Side-chain swaps in a minibinder against an ABM domain-containing protein

The surface that the binder covers on this ABM domain-containing protein runs from an acidic helix end, over a proline-bearing loop, to hydrophobic strand residues and the loops beside them. All structures here are computed, and every statement about binding is a prediction drawn from a modeled interface, not a measurement.

Target sequence: MALIAIEAAIRINDPAQRDAAVAASIPFQKGTRDDEPGCLVYCFAADPVEPDLIQVYELWEDEATLAAHFEHPNYHGMRDLLGKFGLKSAVSRKLRIDKTAPVYGPDFKATASFD

Starting binder, 84 residues: MIDELLRLYPAARTDPAARARFEELYREARRQARRNHLLLIAHDVDPDDDGDDGGDGELARRLAAAKAFVRAFRLVQPFWYRLQ

Here is the predicted structure of the unmutated complex.
């Protein structure tokens, strides 16, 4: 089954509250990583450049495990938490992965090629 | 580690100390399974693919071990959810 990546950009109405939102989200992030089948990566992080921005990256083993996540209390709790801080915007997409390859070979030279 | 989780599970259903030990070991095993799975992904290896020909390099051995761990960990995942 194909891996599913999620990327999202979440902007908090008050930039001064962005770090508090990220900090308050930590129990949900730990819970997702520790408890939910198929969770490979789950990270909601403060953007170092834009003060209102939370960068989101997730990686799931397959569509079924991602679907189960959307029904999980951790998912609902995160949405409720971020909503209480006040969202300016939230845009997201999912990516179905058909191929991966290392960025660096054994000699530590970077390549953009998948070959 | 996976064998120990399987051994601990019957007691973990009824004994709080055994449950605490099972949960601690499960969390460690899950972190290791996640790291191993990410290694497989970095090399475009499907943990469900039986096509490994048993190459003799250190990377090939490490990928085979990672695959085996990921598959073995899936045996204990249902026990975790039954305890929740």
């Amino acid at each position: 089954m194909a891996l599913i990546a999620i990327e999202a950009a979440i902007r908090i109405n008050d930039p001064a509250q962005r770090d508090a939102a990220v900090a308050a989200s930590i129990p949900f992030q730990k819970g997702t990583r520790d408890d939910e089948p198929g969770c490979l990566v789950y990270c909601f992080a403060a953007d170092p450049v834009e003060p209102d921005l939370i960068q989101v990256y997730e990686l799931w083993e397959d569509e079924a495990t991602l679907a189960a996540h959307f029904e999980h209390p951790n998912y609902h709790g995160m949405r409720d938490l971020l909503g209480k801080f006040g969202l300016k915007s939230a845009v997201s997409r999912k990516l179905r992965i058909d191929k991966t390859a290392p960025v660096y070979g054994p000699d530590f030279k970077a390549t953009a090629s998948f070959d | 580690m996976i064998d120990e989780l399987l051994r601990l599970y019957p007691a973990a259903r009824t004994d709080p100390a055994a449950r605490a030990r099972f949960e601690e070991l499960y969390r460690e095993a899950r972190r290791q399974a996640r790291r191993n799975h990410l290694l497989l992904i970095a090399h475009d290896v499907d943990p469900d693919d039986d096509g490994d020909d048993g190459g003799d390099g250190e990377l090939a051995r490490r990928l085979a071990a990672a695959k085996a761990f990921v598959r073995a960990f899936r045996l204990v995942q249902p026990f975790w959810y039954r305890l929740q």

Target residues are always labeled as such, and all others belong to the binder. At the start, helix 2 lies across the site. R27, R30 and R34 meet the helix end around target R33 and D34, H37 and L38 rest on target L40 and V41 respectively, and I41 and the loop residue D44 reach target T100. From helix 3, R74 pairs with target E61 and Y81 leans on target P37. Each mutant is compared with the baseline, the best design so far.

1. R34I/D44G is expected to help. In helix 2, isoleucine gives up the arginine's hydrogen bond to the backbone of target R33 but stays against target L40. In the loop, glycine trades packing on target T100 for a backbone hydrogen bond, perhaps through its greater flexibility. Neither swap is tested alone, and both enter the baseline.

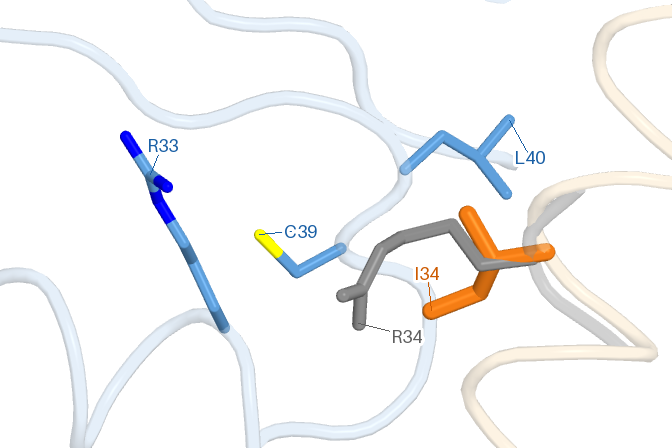
R34I beside target R33, C39 and L40, with the old side chain gray, the new one orange and target residues blue. In every panel, a dashed line is a polar contact in that particular model; the description keeps to bonds found in a majority of the models.

2. I34Y/G44Q is predicted to diminish binding sharply. I34 packs against target L40 and G44 bonds to target T100 in the baseline, whereas the mutant has no reliable placement. Both side chains grow, so crowding is plausible at either site. The baseline stands.

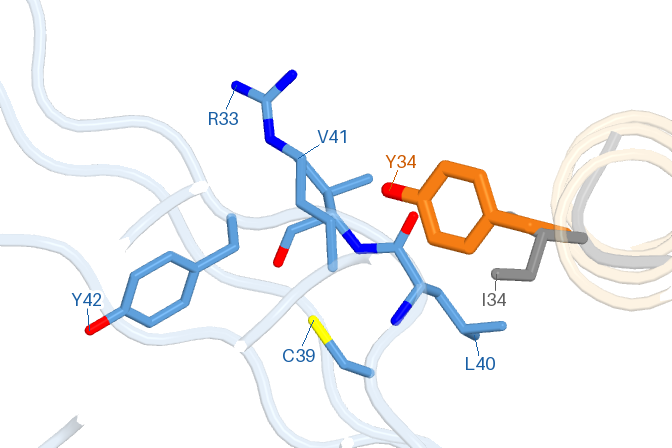
I34Y, overlaid on the baseline pose, near target R33, L40, V41 and Y42.

3. For L38F/A42D, the predicted effect is strongly negative. These helix 2 positions face largely nonpolar surface: L38 rests on target V41, and A42 grazes target A101 and P102. No dependable pose emerges, possibly because the ring is too large or the carboxylate lacks a partner. Both swaps are dropped.

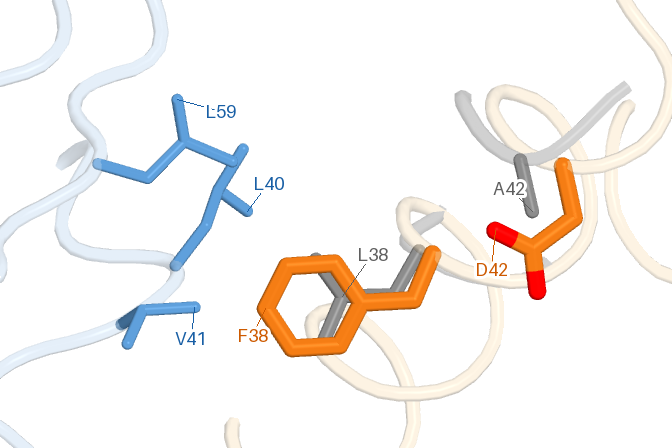
L38F/A42D, placed on the baseline pose, with target L40, V41 and L59.

4. R30N/I34R/Q77V is predicted to boost binding greatly. The shorter N30 keeps hydrogen bonds to the backbone of target R33 and D34, though not target E36. The restored R34 bonds to the backbone of target R33 while covering target L40. In helix 3, V77 reaches target P37, where glutamine has no lasting contact, and a nonpolar side chain should suit that ring. Elsewhere, R27 gains packing and R31 a salt bridge with target D34, and W80 bonds to the backbone of target D35. The credit cannot be divided, and all three swaps carry forward.

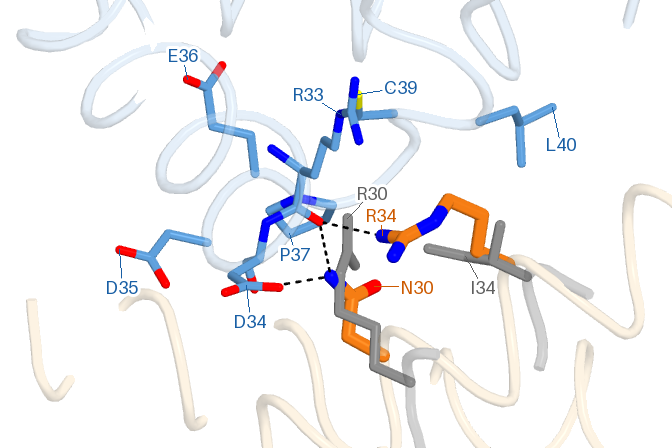
R30N/I34R against target R33 through P37, with target C39 and L40.

5. R34E/L38F is expected to hurt badly. Glutamate cannot donate the hydrogen bond that R34 makes to the backbone of target R33, and it brings negative charge toward an acidic patch. L38 now only brushes target L40, V41 and L59. With no trustworthy pose for the mutant, repulsion remains an inference, and the baseline is unchanged.

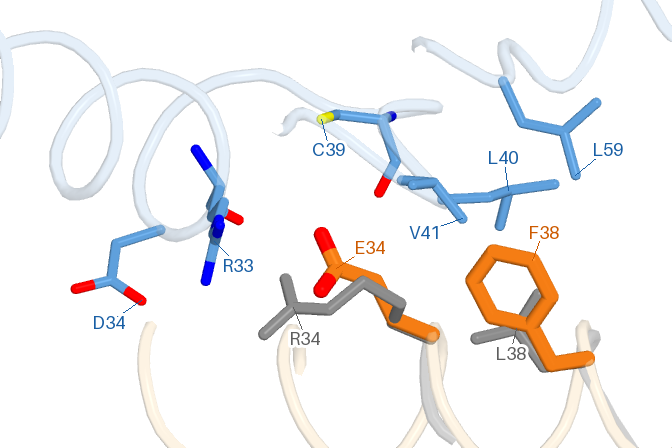
R34E/L38F, superimposed on the baseline pose, near target R33, D34, L40, V41 and L59.

6. R34I/H37N is predicted to be highly deleterious. R34 and H37 both cover target L40, with H37 also touching target E61, and the mutant finds no convincing position. Since I34 is tolerated in mutant 1, suspicion falls on the small, polar N37, although the surrounding sequence now differs. Neither swap is kept.

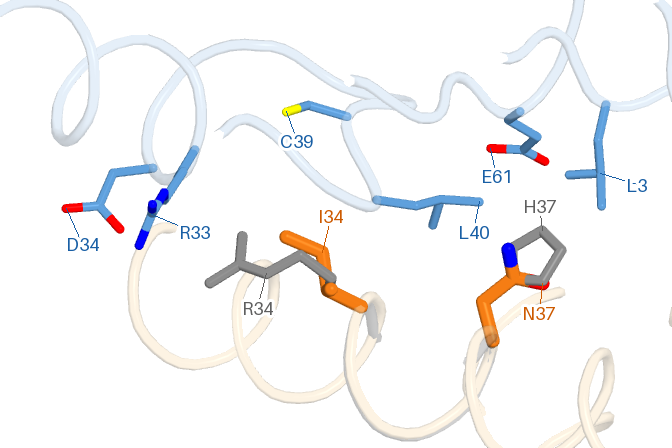
R34I/H37N, laid over the baseline pose, with target R33, L40 and E61.

7. Y26E/L38D/Y81T has a strongly negative predicted effect. In the baseline, Y26 skims target D34 and P37, Y81 packs against target P37, and L38 lies by the hydrophobic strands. The mutant cannot be placed with confidence. Lost aromatic surface, or new carboxylates beside acidic and nonpolar groups, could be responsible. The baseline holds.

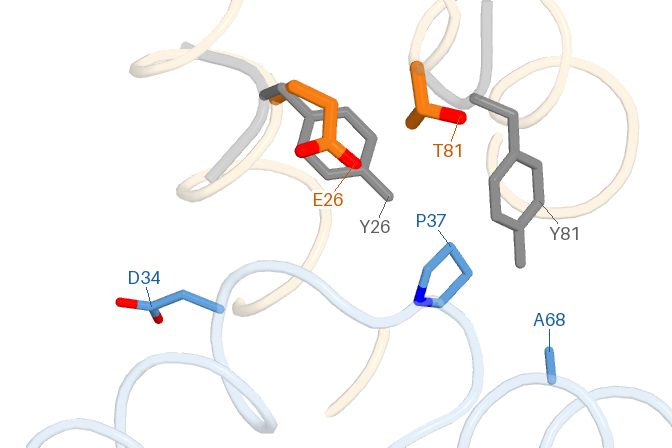
Y26E/Y81T, overlaid on the baseline pose, near target D34, P37 and A68.

8. D3A/F79L is predicted to be neutral. Neither position 3 in helix 1 nor position 79 in helix 3 engages the target steadily, before or after. Y26 picks up packing on target D35 and a hydrogen bond to its backbone, with no evident benefit. The swaps are not adopted.

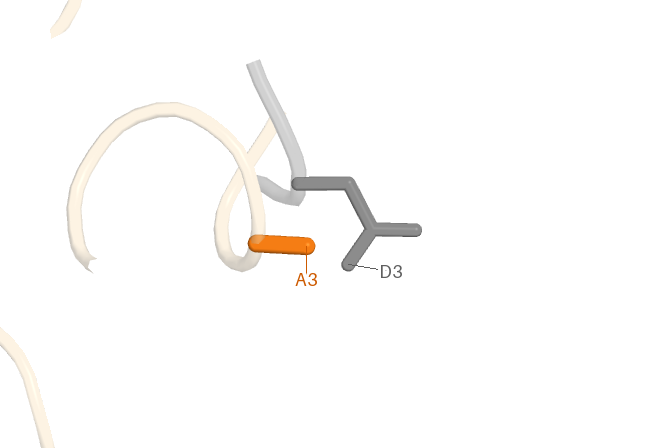
D3A, with no target residue near enough to be drawn.

9. R34W/G44N is expected to hurt severely. It replaces the arginine that engages target R33 and L40, along with a glycine now only lightly touching target T100, and no reliable complex results. A rigid indole may fit poorly where arginine can bend, or the loop may need glycine's freedom. The baseline stays.

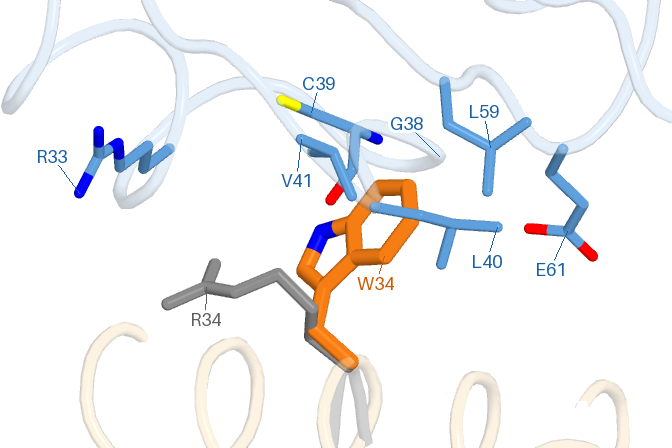
R34W, set on the baseline pose, among target R33, L40, V41, L59 and E61.

10. Y26F/V77L is predicted to be beneficial. Without its hydroxyl, the ring at 26 goes from glancing contact to packing against target P37, and the larger L77 keeps its hold on the same proline. Together they probably make a snugger nonpolar cradle, though their separate shares are unknown. Both join the baseline.

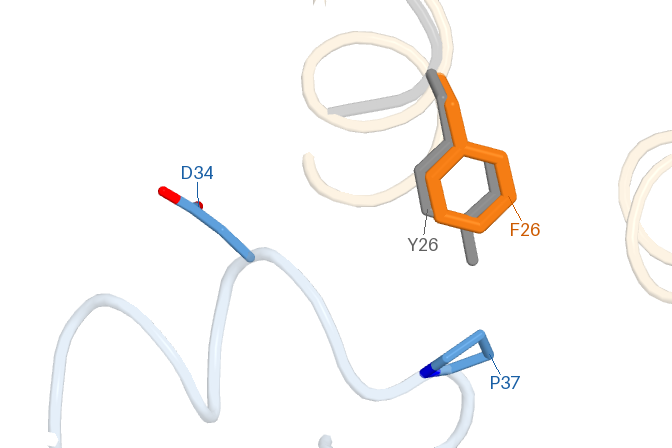
Y26F next to target D34 and P37.

11. L38W/W80H is predicted to diminish binding greatly. W38 does pack against target V41 and L59, but H80 keeps only target P37, losing the packing and backbone hydrogen bond at target D35. I41 also leaves target T100, and Y81 leaves target P37. Bulk at 38 may lever the binder out of position, although the smaller ring at 80 could matter too. The mutant is set aside.

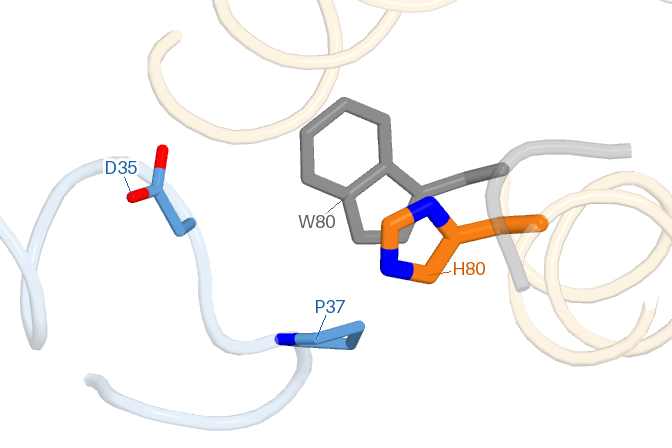
W80H beside target D35 and P37.

12. The predicted effect of R74L/Y81R is negative. Leucine cannot replace the salt bridge from R74 to target E61, and R81 does not maintain the tyrosine's packing on target P37. Either loss from helix 3 could explain the decline, and the baseline is retained.

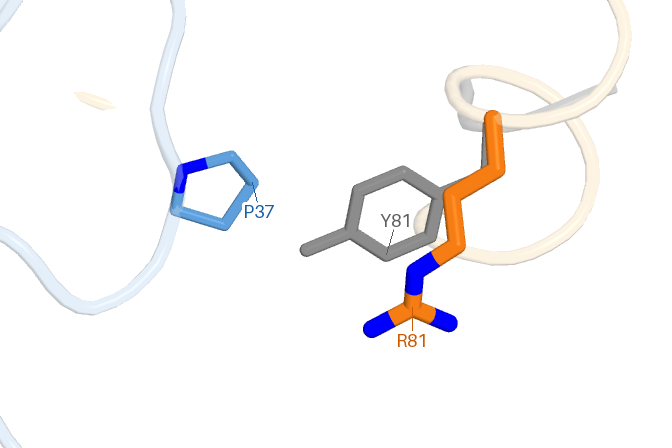
Y81R near target P37.

13. R27K/W80R is expected to hurt. Lysine preserves both the packing on target D34 and the salt bridge with target D35. R80 still bonds to the backbone of target D35 but no longer packs there or on target P37, and Y81 also slips off the proline. Lost aromatic packing seems the likelier cause. Neither swap carries forward.

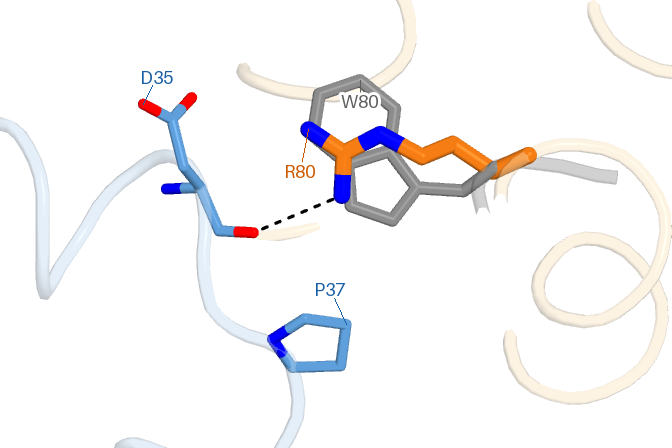
W80R alongside target D35 and P37.

14. N30H/R34E/L77K is predicted to be strongly deleterious. It replaces the hydrogen-bond donors facing the backbone of target R33 and D34 and puts a charge where leucine meets target P37. Any of these could be disruptive, and there is no dependable pose to distinguish them. The baseline remains.

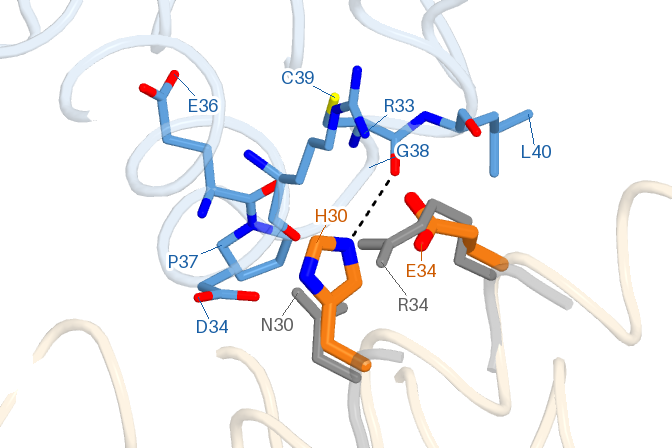
N30H/R34E with target R33, D34, E36, P37 and L40.

15. For I41L/V45D, the predicted effect is large and negative. I41 packs against target L3 and T100 and makes a backbone hydrogen bond to the latter, while the loop residue V45 has no steady partner. The mutant's placement is uncertain. Altered branching at 41 or added charge in an already acidic loop may be at fault, and both swaps are discarded.

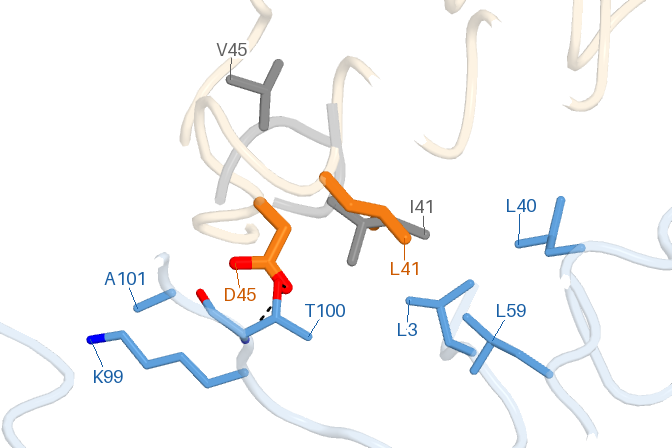
I41L/V45D, superimposed on the baseline pose, near target L3, K99, T100 and A101.

16. E28R/H37R/Y81R is expected to make little difference. Position 28 stays clear of the target. R37 keeps the histidine's packing on target L40 and E61 and adds a salt bridge to that glutamate, while R81 loses target P37 and I41 loses target T100. Gains and losses may cancel, and the baseline is kept.

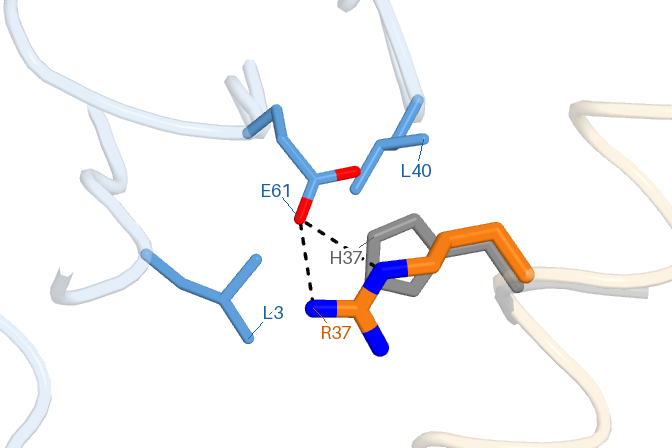
H37R beside target L3, L40 and E61.

The best design overall is mutant 10, which differs from the start by Y26F/R30N/D44G/Q77L. It is predicted to bind far better than the start, and its interface is modeled with confidence.

Final sequence: MIDELLRLYPAARTDPAARARFEELFREANRQARRNHLLLIAHGVDPDDDGDDGGDGELARRLAAAKAFVRAFRLVLPFWYRLQ

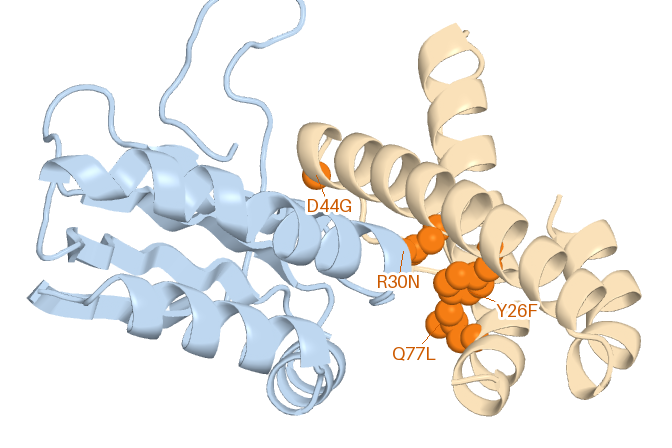
The whole final complex, with the target pale blue, the binder pale orange and side chains that differ from the start as orange spheres.

For this target, the predictions favor hydrogen-bond donors and positive charge at the acidic helix end: N30 and R34 for the backbone of target R33 and D34, and R27 and R31 for the carboxylates of target D35 and D34. Around target P37 they favor nonpolar and aromatic side chains, namely F26, L77, W80 and Y81, with W80 also bonding to the backbone of target D35. Farther along, histidine or possibly arginine at 37 covers target L40, R74 pairs with target E61, and I41 holds target L3 and T100, with glycine nearby at 44.

Because every mutant combines swaps, the cautions are inferences. The predictions favor keeping acidic residues away from 26, 34, 38, 42 and 45, avoiding aromatic rings at 34 and 38, and not trading the nonpolar cover over target P37 for charged or small polar side chains.